The target is the WXG100 protein secretion system (Wss) protein YukD from Pseudobutyrivibrio, or possibly one domain of it.

Target sequence: MNEKVVMIFHLGEKSVDIEAPLDITANEFVLGINTGFNLGLDLNNPDENFLRAENPVALVKGEKTLAELGLRNGTSIFAPQR

Starting nanobody, numbered sequentially along the chain: QVKLQESGGGLVQPGESLTLSCAVSVRNLRLYVMGWYRQAPGKQREMVASIRGDGSANYLDSVKGRFTVSRDNTKNTVKLQMNSLKPEDTAIYYCNALRLEGKRASLYWGQGTQVTVSS

Here is the predicted structure of the unmutated complex.
Amino acid sequence: MNEKVVMIFHLGEKSVDIEAPLDITANEFVLGINTGFNLGLDLNNPDENFLRAENPVALVKGEKTLAELGLRNGTSIFAPQR
Amino acid sequence: QVKLQESGGGLVQPGESLTLSCAVSVRNLRLYVMGWYRQAPGKQREMVASIRGDGSANYLDSVKGRFTVSRDNTKNTVKLQMNSLKPEDTAIYYCNALRLEGKRASLYWGQGTQVTVSS
């Protein structure tokens, strides 16, 4: 059974509840969000190849799964500041 | 539960073509942004092509003009036509889907299909 997480993605003054499998990697999540929301992040640039999390505070990048990063229902997700 | 199934990978020679297909178990594919991604050994996964519900598409610069992404909303499939294949196109190719509906979104990934272009 694939467990899922519902997180809050903040887009300026708006937010979107994102449902995703806990067993995907942080990189898979960032890739999907970047394309799906047309964020325009340059994922070859280490200053732009991640998302920020709160609850817990974490950088969402790399090969750990969302579960391994401790992401949970109600985690807030932000794009890198520019 | 949304499921994505890639097919069409294989071994080809440089200059040849392949068509990848992604079957998506949904009622209404036009609600989804669909994407093709690839990951070569030892490299990070990268976006190759994306296509929105309205049919607008974006491409990685190095495949532009050689690859074409398309969607068939009646058959719930997304295809990647890959022409003029090069050894550097060798990778596992993944389909993904993002549904965006109001203030809710859902993200799904496929399991991948291998494309090998022999040198």

All structures here are models, and the changes in binding are predictions that no experiment has checked.

The first mutant carries N58K and S106A, and computed binding goes up. In CDR2, Asn58 has no stable contact, whereas the longer lysine forms a hydrogen bond with the target's Asn38. Position 106, in CDR3, only grazes the target's Glu19 as either serine or alanine. The new bond may outweigh one that the binder's Arg52 loses to the backbone of the target's Thr35, though neither edit is tested alone. This mutant becomes the template for further edits.

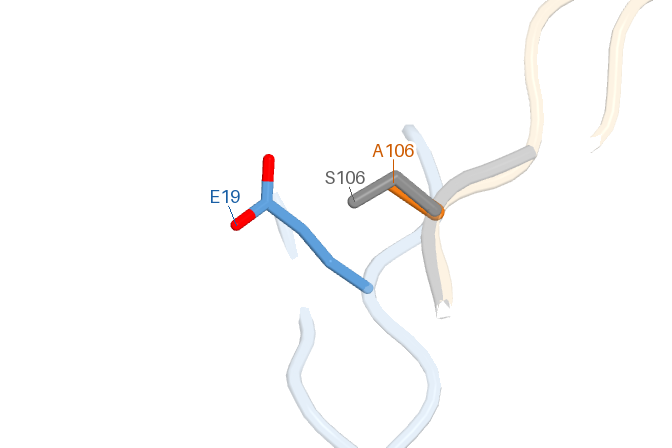
S106A beside the target's Glu19, with the old side chain in gray, the new one in orange and the target in blue. Only one of the repeated predictions is pictured each time, with dashes for its possible hydrogen bonds; some don't hold up in repeat predictions, and the text doesn't count them.

With R104Y and L107K in CDR3, computed binding goes down sharply, and no reliable pose emerges. The template's Arg104 merely brushes the target's Val16 and Asp17, but Leu107 makes a backbone hydrogen bond with Glu19 and rests against Phe29 and Gly32. Putting a charge into that nonpolar patch is the likelier cause. The template stays.

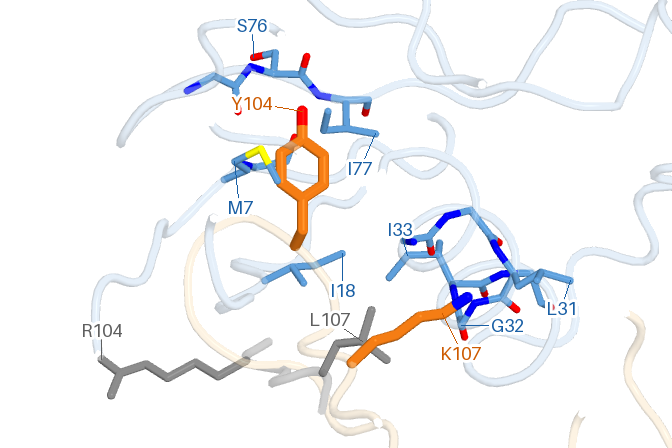
L107K and R104Y, laid onto the template's pose, near target residues including Ile18, Phe29, Gly32 and Ile33.

Computed binding goes down for R52Q with K103N. Glutamine gives up the faint contacts that Arg52 makes from CDR2 to the target's Thr35, Gly36 and Asn38, while Asn103 keeps the CDR3 backbone bond to Asp17. The contacts explain little, though removing two positive charges may be unfavorable against an acidic target. Neither edit is kept.

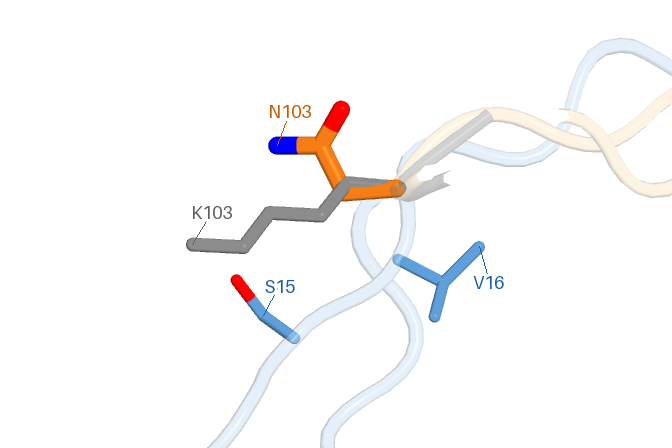
K103N near the target's Ser15 and Val16.

A105T and Y108W, both in CDR3, send computed binding far down. Thr105 preserves alanine's backbone bonds to the target's Asp17 and Glu19 and adds packing against Ile18 and Phe37. Trp108 lies on Pro21, where tyrosine only skimmed Glu19. The binder's Arg104 gains contacts too, including a salt bridge to Glu19, but Lys103 loses its backbone bond to Asp17. The extra bulk may distort the loop's pairing with the target strand, and the mutant is dropped.

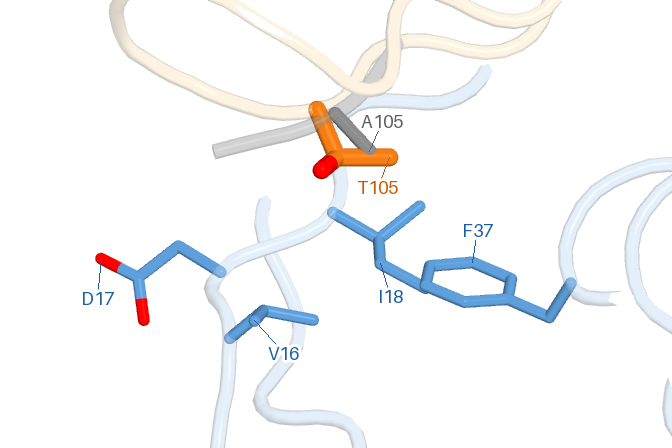
A105T among the target's Val16, Asp17, Ile18 and Phe37.

The next mutant combines V33I with A105I, and computed binding again goes down steeply. The nanobody adopts a different pose, in which CDR1 residue 33 leaves the target's Gly36 for Leu31 and Thr35. Ile105 loses the backbone bond to Asp17 and packs against Ala20, Pro21, Phe29, Gly32 and Ile33, suggesting that isoleucine does not fit alanine's original site. The template is unchanged.

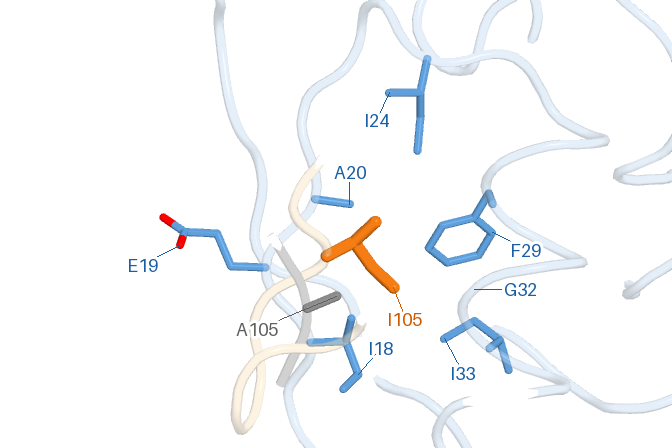
A105I, with the old binder laid onto the new pose, near target residues including Ala20, Phe29, Gly32 and Ile33.

When N96V accompanies A105V, computed binding goes down a long way, leaving no dependable pose. Both sit in CDR3, where Asn96 had only a marginal contact with the target's Gly32 and Ala105 bonded to Asp17 and Glu19. Threonine, isoleucine and valine all branch close to the backbone, and their shared poor showing suggests little room at 105, although each comes with a second edit. This pair is discarded.

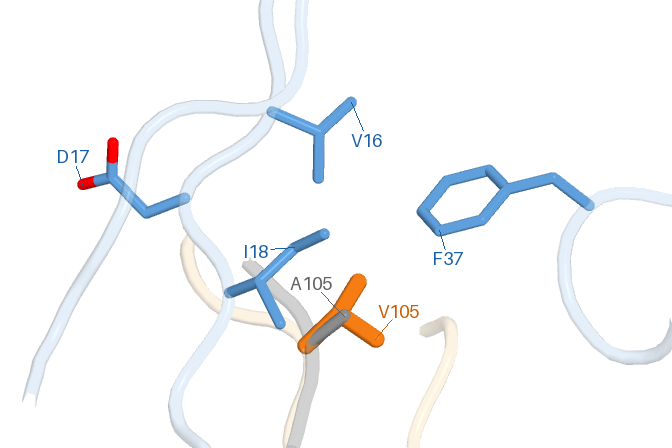
A105V beside the target's Val16, Asp17, Ile18 and Phe37.

For R52T and L100H, computed binding goes down. Thr52 has none of arginine's light contacts. In CDR3, His100 keeps leucine's packing on the target's Phe37 and also reaches Val16, but a polar ring may suit these hydrophobic neighbors less well. The loss of Arg52 could equally be responsible, and neither edit is retained.

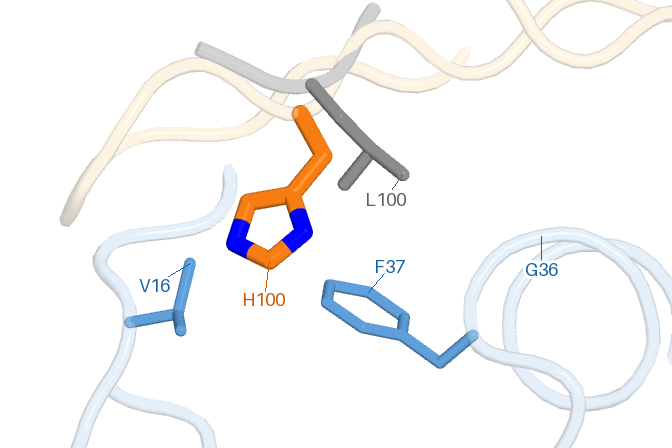
L100H near the target's Val16, Gly36 and Phe37.

R52Q paired with L98V takes computed binding down markedly. Gln52 again has no lasting contact. In CDR3, Leu98 covers the target's Gly36 and Phe37, but the shorter valine reaches only Gly36. The binder also loses Val33's packing and Lys58's hydrogen bond, while Ala105 gains Phe37 and Tyr108 bonds to Glu19. The drop exceeds that of the earlier R52Q mutant, hinting that position 98 needs reach. The template stands.

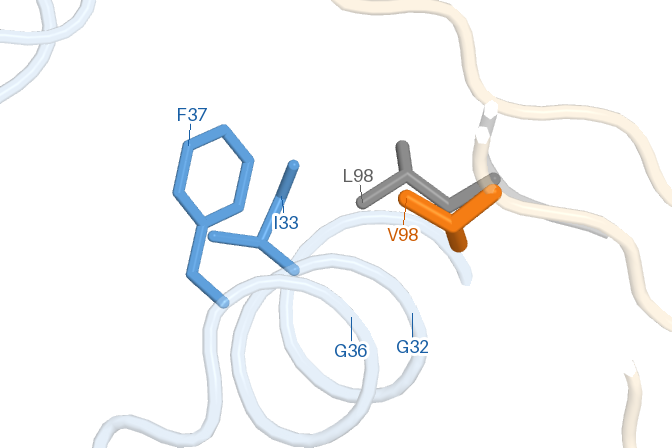
L98V facing the target's Gly32, Ile33, Gly36 and Phe37.

With L31P and L98F, computed binding goes up. The binder's residue 31, in CDR1, has no persistent contact before or after. Phe98 meets the target's Gly36 and Phe37 as leucine did, and its broad ring plausibly covers the flat surface over the glycine better, though proline could help by stiffening CDR1. In the framework, Gln44 gains a backbone-directed hydrogen bond and packing with the target's Leu43, and Lys3 touches Asn2. The binder's Val33 and Tyr37 lose their hold on Gly36 and Thr35, respectively. This mutant is the new template.

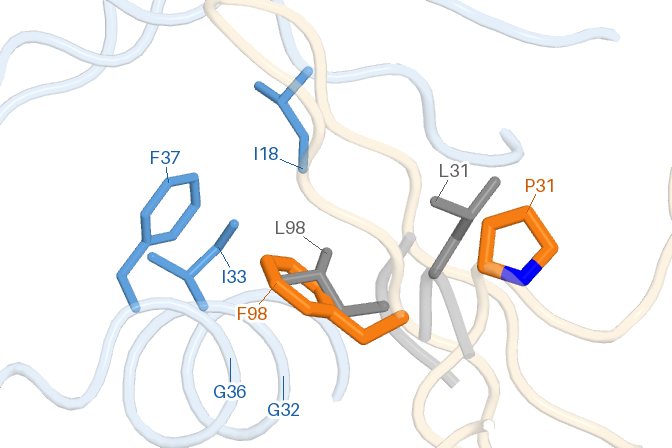
L98F and L31P, with the target's Ile18, Gly32, Ile33, Gly36 and Phe37.

R104N and Y108N bring computed binding down. Position 104 remains at the fringe of the target's Val16 and Asp17. In this template Tyr108 hydrogen-bonds to Glu19 and packs against Glu19 and Pro21, and asparagine trades all that for a bond to Lys4. The binder's Gln44 and Lys3 lose their contacts, while Tyr37, Lys58 and Leu100 gain some. Losing the aromatic ring is a plausible cause, and the edits are set aside.

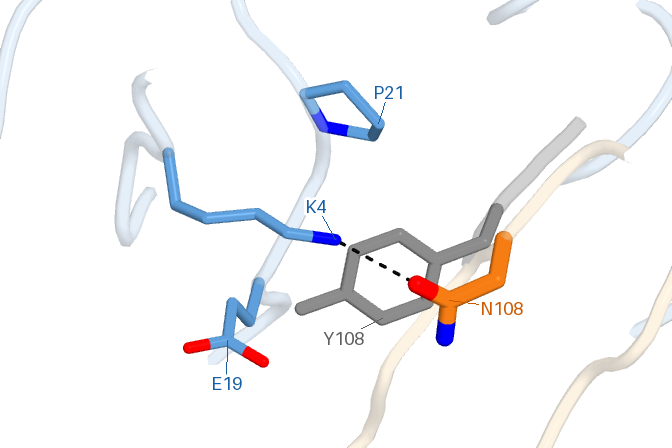
Y108N among the target's Lys4, Glu19 and Pro21.

Computed binding goes up with S56R in CDR2 and R99K in CDR3. Neither position holds a steady contact before or after, and the only other change is that the binder's Lys3 leaves the target's Asn2. The contacts therefore offer no explanation, although added positive charge might attract the acidic target from a distance. Both edits enter the template.

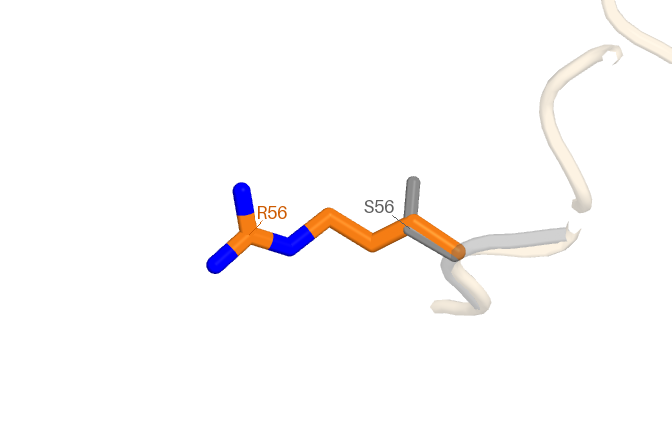
S56R, with no target residue near enough to be drawn.

Under F98L and R104G, computed binding goes down heavily and the model finds no convincing pose. Phe98's ring is removed from the target's Gly36 and Phe37, yet leucine served there in earlier templates. Suspicion thus falls on the combination, or on glycine loosening the loop beside Val16 and Asp17. The template is retained.

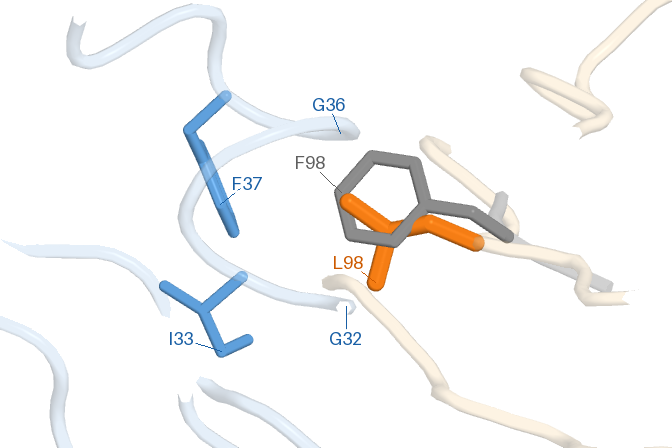
F98L opposite the target's Gly32, Ile33, Gly36 and Phe37.

A mutant bearing R104L and Y108S sees computed binding go down substantially. Leu104 packs against the target's Asp17, which arginine hardly touched, but offers the carboxylate no polar partner. Ser108 forfeits tyrosine's bond and packing at Glu19 and Pro21 and only brushes Lys4. New contacts from the binder's Tyr37 to Thr35 and Ala105 to Phe37 evidently do not compensate, so the mutant is not adopted.

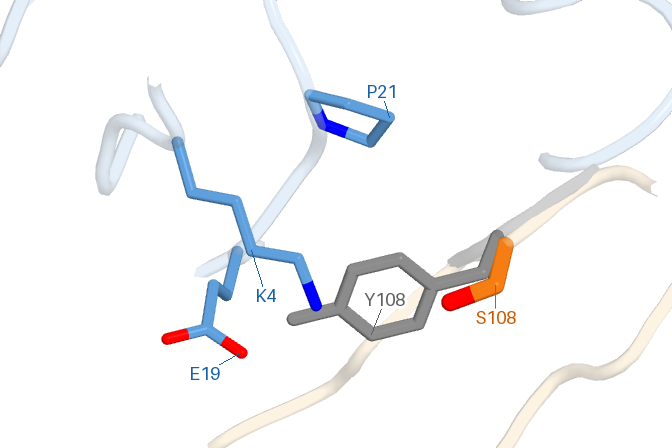
Y108S near the target's Lys4, Glu19 and Pro21.

Combining F98Y with Y108S drives computed binding far down, with no trustworthy pose. Serine again removes the ring that lay on the target's Glu19 and Pro21. Since the previous Ser108 mutant still had a pose, the added hydroxyl at 98 may also clash at Gly36 and Phe37. Both edits are dropped.

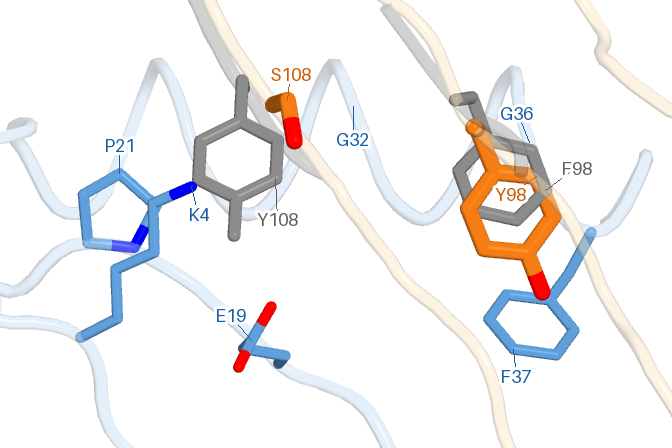
F98Y and Y108S, with target residues including Gly36, Phe37, Glu19 and Pro21.

For F98Y with L107K, computed binding goes down drastically, and the pose is again unresolved. The template's Phe98 covers the target's Gly36 and Phe37, and Leu107 lies on Phe29, Gly32 and Ile33. Each edit adds polarity to this hydrophobic face, and each has already appeared in a mutant without a reliable pose, so either could be the cause. The template stays.

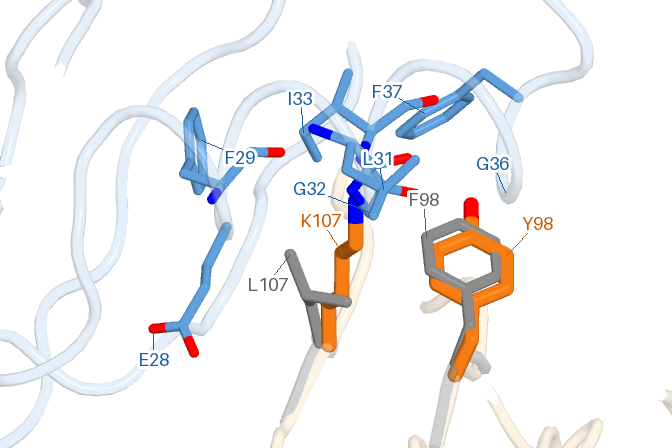
L107K and F98Y, laid onto the template's pose, near target residues including Phe29, Gly32, Ile33 and Phe37.

F98K and K103Y take computed binding down sharply, with no credible pose. Lys103 bonds to the target's Asp17 through its backbone, which tyrosine could in principle do as well. Replacing Phe98's ring with a charge against Gly36 and Phe37 seems the more damaging edit. Neither is kept.

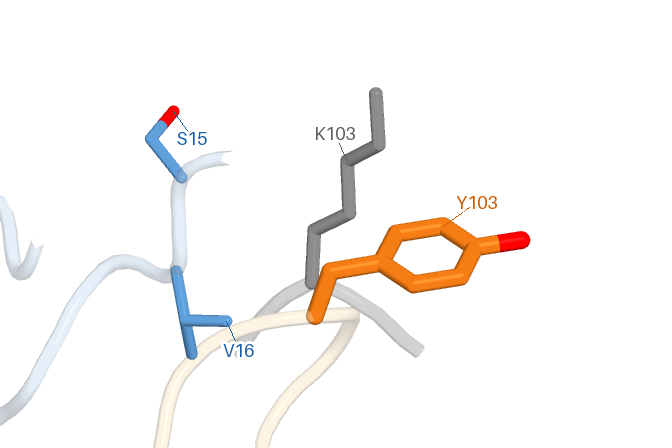
K103Y, laid onto the template's pose, beside the target's Ser15 and Val16.

The best design overall carries L31P, S56R, N58K, L98F, R99K and S106A. Its computed binding is far above that of the starting nanobody, and its interface is predicted with confidence.

Final sequence: QVKLQESGGGLVQPGESLTLSCAVSVRNLRPYVMGWYRQAPGKQREMVASIRGDGRAKYLDSVKGRFTVSRDNTKNTVKLQMNSLKPEDTAIYYCNAFKLEGKRAALYWGQGTQVTVSS

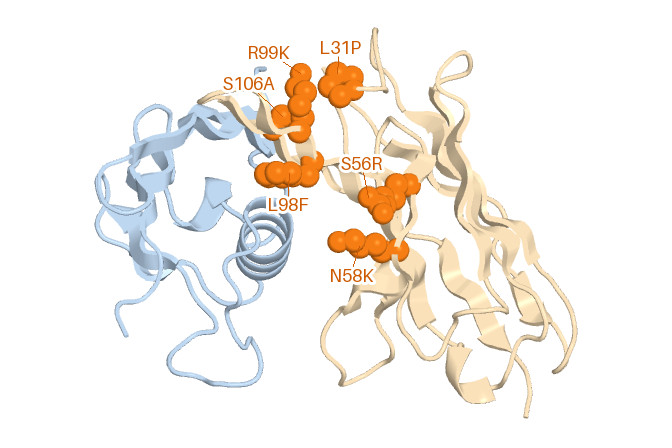
The final complex, with the target in pale blue, the binder in pale orange and the side chains that differ from the start as orange spheres.

The predictions favor a CDR3 that pairs with the target's strand at Asp17 and Glu19 through the backbones of residues 103, 105 and 107, with a small alanine at 105 against Ile18. On the neighboring helix they favor hydrophobic side chains: Phe98 over Gly36 and Phe37, Leu100 on Phe37, and Leu107 on Phe29, Gly32 and Ile33. Tyr108 supplies both a ring for the target's Pro21 and a hydrogen bond to Glu19. The framework, never edited, completes the modeled interface: Tyr37, Arg45 and Trp109 gather around the target's Leu31, Arg45 forms a salt bridge with Glu28, and Gln44 bonds to the backbone of Leu43.

Because edits come in pairs, preferences at single positions remain inferences. The predictions disfavor branched side chains at 105, smaller or more polar ones at 98, a charge at 107 and replacement of Tyr108. They also favor keeping Arg52 and Arg104, despite their light contacts with this acidic target.